# Side-chain swaps in a nanobody against a Pseudomonas DUF3509 protein

## The starting design

The starting design is a 124-residue nanobody that sits against a largely helical face of its target, a DUF3509 domain-containing protein from Pseudomonas. Every structure and binding effect described here is a computational prediction, not a measurement.

Target sequence: MSPERIAEILEQYLPFYECRISREADGQLTLHFDSRVTTRTHFTIPGVQPELITSEPAVRALSRALGNEFALVRAGQRRAPQVAAFGLHQGR

Starting nanobody: QVKLEESGGGLVQAGGSLRLSCAASERTSGIFGMAWFRQAPGAEREFVAVISTDDGDTYYADSVKGRFTISRDNAKVTVYLQMNNLKREDTAVYFCAVLMLRRYGGRFKLIAYWGQGTQVTVSS

Folding the sequences together gives this model.
């Protein structure tokens, strides 16, 4: 699957972001997201192993996770963290 | 470091079924998904299925859709793969993976922790 197709899928599920993908020297990928809505909102995911995003279903799962994380970052100053779907905390 | 232990692999006739299990040795924060990948001899590792840990949504490779079912135990970091109507092309080492996003600054890192793999062999 081409980087352009991966970026298209990511943008379908993250419509408020423009997605770009660049290759690192070691063959890993860097995903870049710029908000279409707010200036200076930029998220970067370096070091992505291509095998993790070689299929459309895997890209869709990643898109959901990124959308949740992007939303939490933008909202994190206004609400307390809550136990997420993970239900996991370090130590007991 | 998350340690993953897969089990349930083996030899099975075409048309048969197997259920794979993968358990994490300890809980870890930041997990967004639990997945299965597989690698046949001489091939690249390929995606099989993933389950989202926030709402339980599932995603499958086209080659296994309708035959395989991924599920998880919410009380533990454990993922299962029910494999039905197995075919010779399903022969591979199956790897469990735990998928994490970690944030630092304006960056995220996508991290996969892998199990050692369990062999599935489909005969005749």

Residues are numbered sequentially along each chain, not by an antibody scheme.

In the binder's CDR3 loop, G106 and F108 form backbone hydrogen bonds with T44 on a target strand, while L101, F108 and L110 meet mostly nonpolar surface. Binder F37, L110, A112 and W114 gather around target L52. From CDR1, F32 rests on target L62 and A65, and from CDR2, D55 and D57 form salt bridges with target R64. Each trial alters the current lead, meaning the best design so far.

## Trial 1: S29D and F32P

The S29D/F32P variant is predicted to bind far less tightly than the starting design. In CDR1, S29 has no stable partner, whereas F32 covers target L62 and A65. The variant cannot be placed reliably. Proline removes the aromatic ring and restricts the backbone, a plausible cause, but the two swaps are not tested separately.

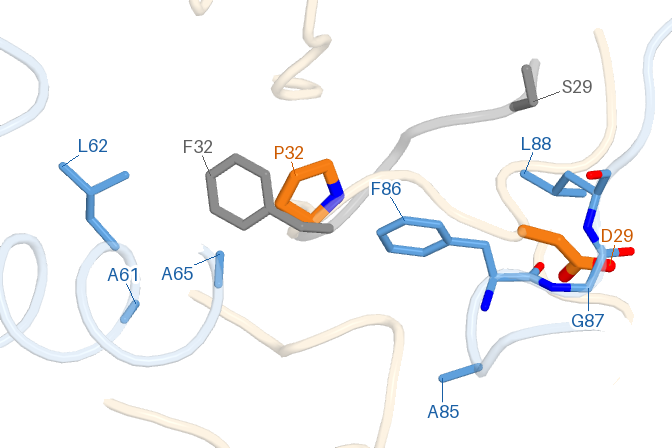
S29D and F32P overlaid on the earlier pose near target L62 and A65, with old side chains gray, new ones orange and target residues blue. The close-ups each come from a single predicted structure, whose polar contacts are dashed; some don't hold up in repeat predictions, and the text doesn't count them.

## Trial 2: D57S

The D57S swap seems to do little to predicted binding. Serine gives up this CDR2 position's salt bridge with target R64, and the bridge between binder R45 and target E51 also disappears. Neither appears essential, perhaps because exposed charges are well satisfied by water. The current lead keeps D57.

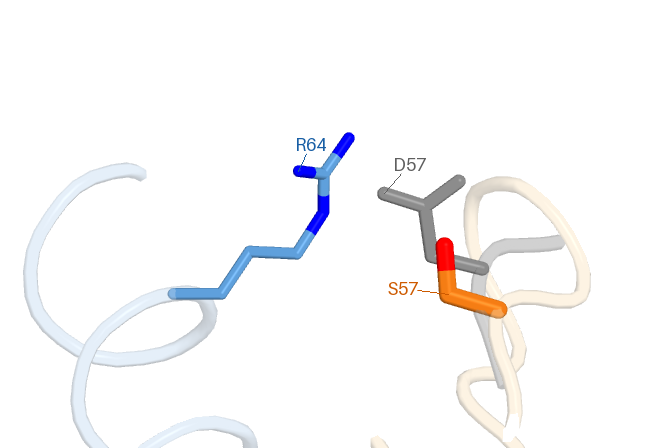
D57S beside target R64.

## Trial 3: F108N

If F108N is introduced, the predicted result is severe impairment. The CDR3 phenylalanine lies against target F43, E69 and F70, spanning strand and helix. With asparagine, no dependable pose emerges. A small polar amide probably cannot replace the ring's broad nonpolar surface.

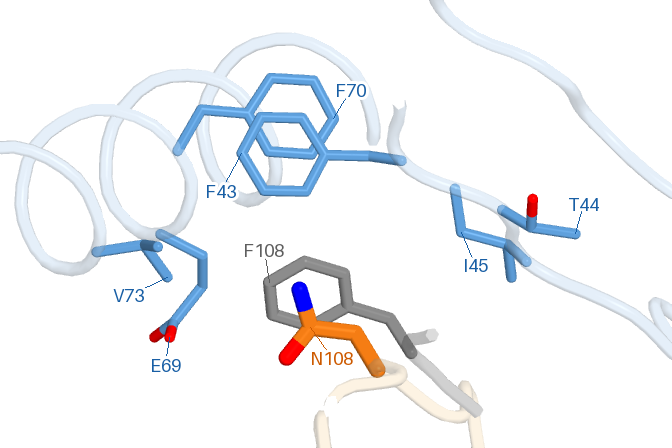
F108N overlaid on the earlier pose, with target F43, T44, E69 and F70.

## Trial 4: F108H

Computed binding by the F108H variant trails far behind that of the current lead. Again the binder's placement is uncertain. Histidine is aromatic but smaller and more polar than phenylalanine, suggesting that a ring alone does not satisfy target F43 and F70.

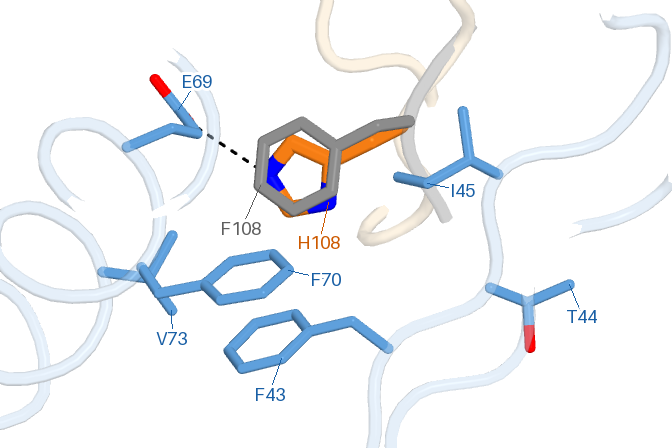
F108H among target F43, I45, E69 and F70.

## Trial 5: S29L

The S29L variant is expected to bind about as tightly as the current lead. Leucine reaches from CDR1 to target P81, where serine makes no lasting contact. An added contact need not bring a gain, and the swap is not kept.

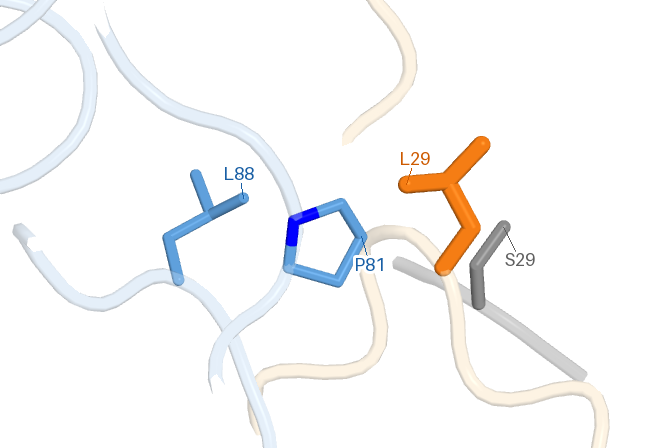
S29L near target P81 and L88.

## Trial 6: L110K

The L110K swap seems to hurt modelled binding badly. In CDR3, leucine nestles among target V48, L52 and L62, while the lysine variant finds no convincing position. The likely reason is the cost of moving a charge out of water into a greasy patch.

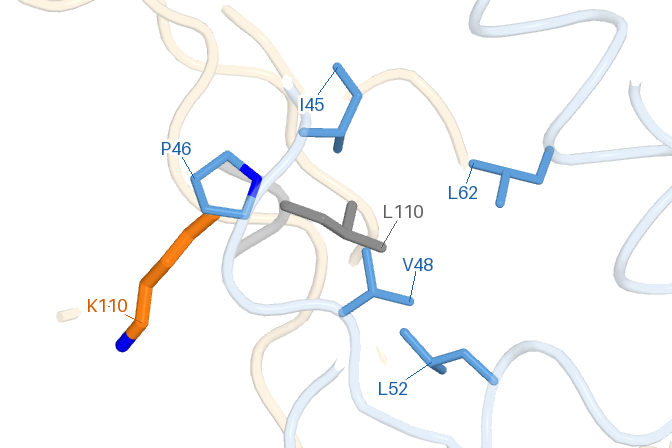
L110K with target V48, L52 and L62.

## Trial 7: A112W

With A112W introduced, the prediction is a large loss of binding. This CDR3 alanine touches target L52, which binder F37, L110 and W114 also surround. The variant has no trustworthy pose, possibly because tryptophan is too bulky for so crowded a site.

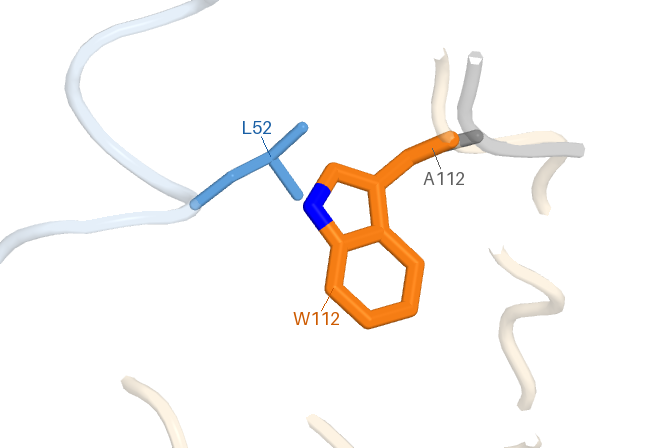
A112W overlaid on the earlier pose beside target L52.

## Trial 8: R27M and R107L

Predicted binding by the R27M/R107L variant resembles that of the current lead. Position 27 in CDR1 has no steady partner with either side chain. In CDR3, R107 only grazes target T44 and P46, and leucine settles against T44 without evident benefit. The starting design remains the current lead.

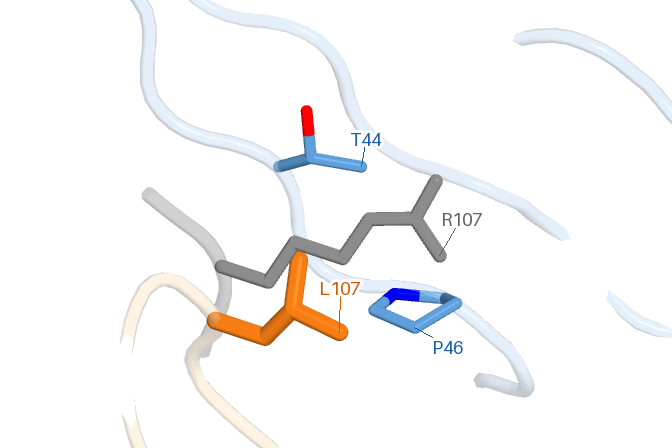
R107L beside target T44 and P46.

## Trial 9: R107T

The R107T variant is predicted to bind more tightly than the current lead. Threonine rests against target P46, which arginine merely brushes. Its beta-branched side chain also favors an extended backbone, which may support the hydrogen bonds from neighboring binder G106 and F108 to target T44. R107T is carried forward.

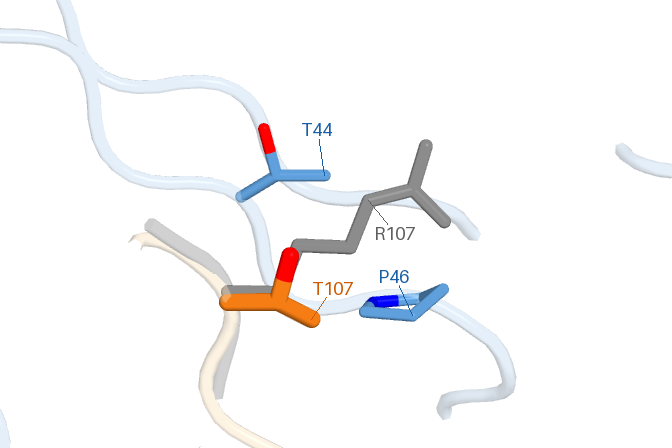
R107T beside target T44 and P46.

## Trial 10: L101A

The L101A swap appears to weaken computed binding greatly. In the current lead, this CDR3 leucine leans on A65 and L66 of the target helix. Alanine's methyl group is probably too short to fill that space, and the variant has no well-defined placement.

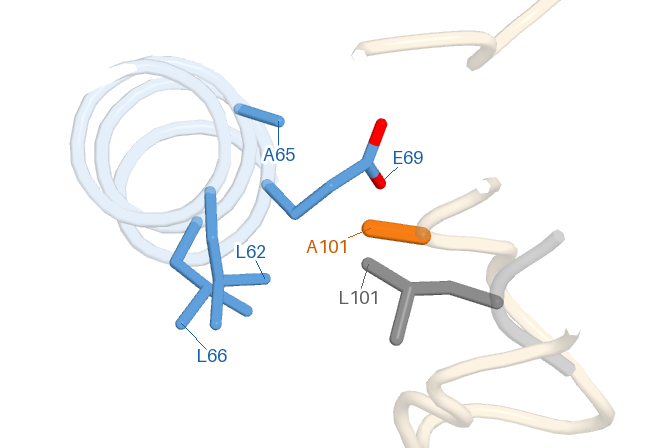
L101A facing target L62, A65, L66 and E69.

## Trial 11: L99I and T107Q

If L99I and T107Q are introduced, the predicted verdict is impairment. Within CDR3, I99 contacts target L52 more fully than leucine does, and Q107 still meets target P46. However, binder G106 loses its backbone hydrogen bond to target T44. This fits the idea that threonine steadies the strand pairing, although either swap could be responsible. Neither is kept.

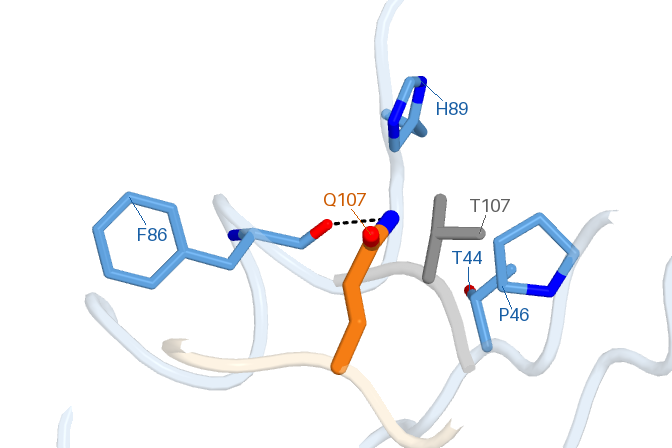
T107Q with target T44, P46, F86 and H89.

## Trial 12: L110Y

Modelled binding by the L110Y variant far surpasses that of the current lead. Tyrosine retains leucine's contacts with target V48, L52 and L62, reaches target I53, and forms a hydrogen bond to the backbone of target L52. Binder F108 also gains contact with target I45.

Unlike lysine, tyrosine seems to suit this site because it offers a large uncharged surface, with a polar tip that finds a partner. L110Y joins R107T in the current lead.

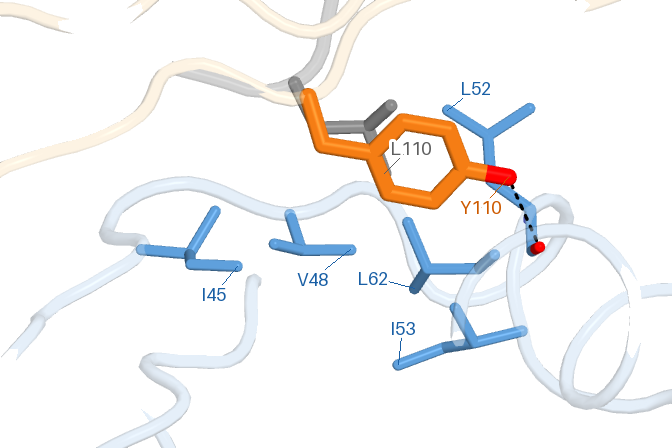
L110Y among target I45, V48, L52, I53 and L62.

## Trial 13: D54S

The D54S variant is computed to bind about as tightly as the current lead. The CDR2 aspartate forms a hydrogen bond with target N68, whereas serine only skims that residue. As at binder position 57, a polar contact appears dispensable. D54 stays.

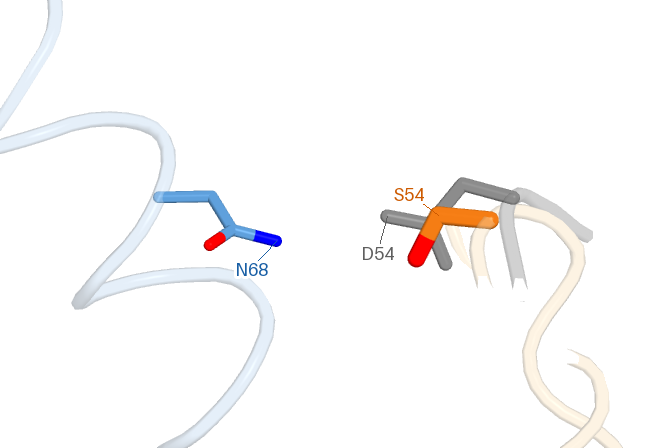
D54S beside target N68.

## Trial 14: L101V and F108S

Together, L101V and F108S seem to damage predicted binding severely. In the current lead, L101 contacts target L62, A65 and L66, and F108 contacts target F43, I45, E69 and F70. With both shortened, no reliable pose is found. Their shares of the loss are unknown, but the earlier single swaps suggest that both positions need hydrophobic bulk.

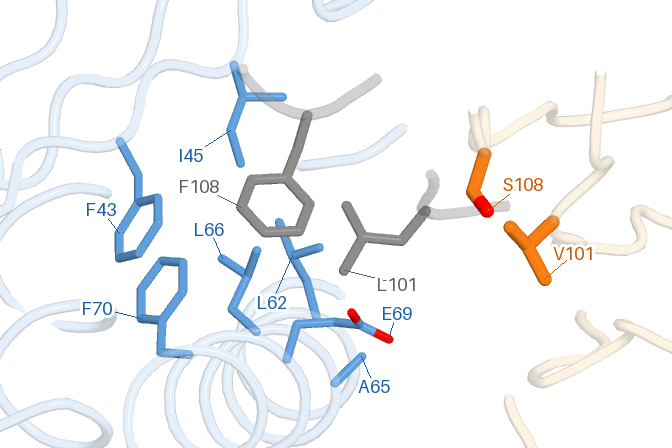
L101V and F108S overlaid on the earlier pose, with target F43, I45, A65, L66 and F70.

## Trial 15: S52L and G106N

If S52L and G106N are introduced, binding is expected to improve. In CDR2, binder S52 has no steady partner, but leucine there reaches target A61 and R64. In CDR3, N106 preserves glycine's backbone bond to target T44, lies against target F43 and adds a hydrogen bond to the backbone of target H42.

Elsewhere, target R64 gains a salt bridge with binder D54 and contact with binder Y59, while binder F47 loses target S55 and binder F108 loses target I45. Better helix coverage, a firmer hold on the strand, or both may explain the gain. The swaps are carried forward together.

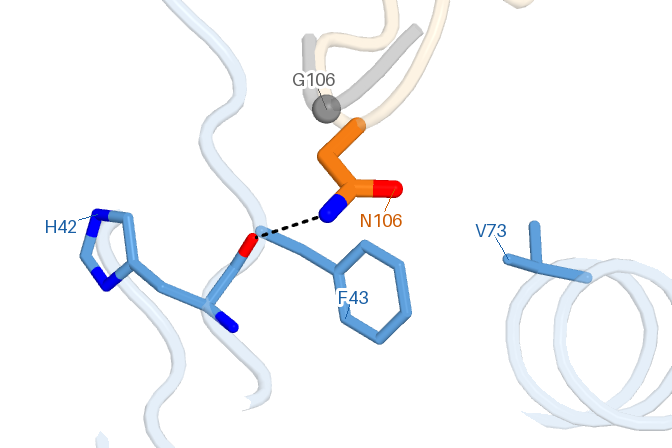
G106N with target H42, F43 and V73.

## Trial 16: Y59Q and Y110W

Predicted binding by the Y59Q/Y110W variant falls far short of the current lead's. In CDR2, glutamine still touches target P57 and R60 and forms a hydrogen bond to R60, but loses tyrosine's contacts with target A61 and R64, including a hydrogen bond to R64. Binder W110 meets target V48, L52, I53 and L62, yet lacks tyrosine's bond to the target L52 backbone. Either loss could matter, and both tyrosines stay.

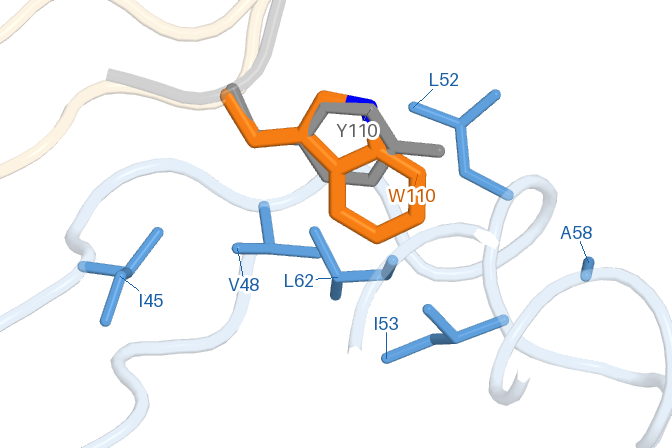
Y110W among target V48, L52, I53 and L62.

## The resulting design

The best design carries S52L, G106N, R107T and L110Y. Its interface is modelled with confidence, and it is predicted to bind far better than the start.

Final sequence: QVKLEESGGGLVQAGGSLRLSCAASERTSGIFGMAWFRQAPGAEREFVAVILTDDGDTYYADSVKGRFTISRDNAKVTVYLQMNNLKREDTAVYFCAVLMLRRYGNTFKYIAYWGQGTQVTVSS

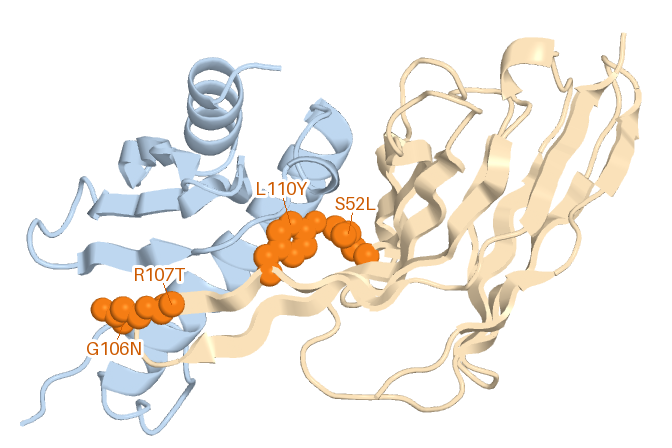
The whole final complex, with the target pale blue, the binder pale orange, and the S52L, G106N, R107T and L110Y side chains as orange spheres.

## What this target wants from a binder

The predictions favor a hydrophobic core supplied by CDR3: leucine at 101 against the target helix, phenylalanine at 108 against target F43 and F70, and tyrosine at 110, where it can both cover nonpolar surface and bond to the target L52 backbone.

Along the target strand, they favor intact backbone pairing with target T44 and threonine at binder position 107. Asparagine at binder 106 and leucine at binder 52 are favored as a pair. Binder Y59 is prudent to keep, though never tested alone, while binder positions 27, 29, 54 and 57 each tolerate at least one replacement.

The predictions argue against smaller or more polar side chains at binder 101 and 108, a positive charge at 110 and great bulk at 112. Less certainly, since each comes with another swap, they also disfavor proline at binder 32 and tryptophan in place of binder Y110.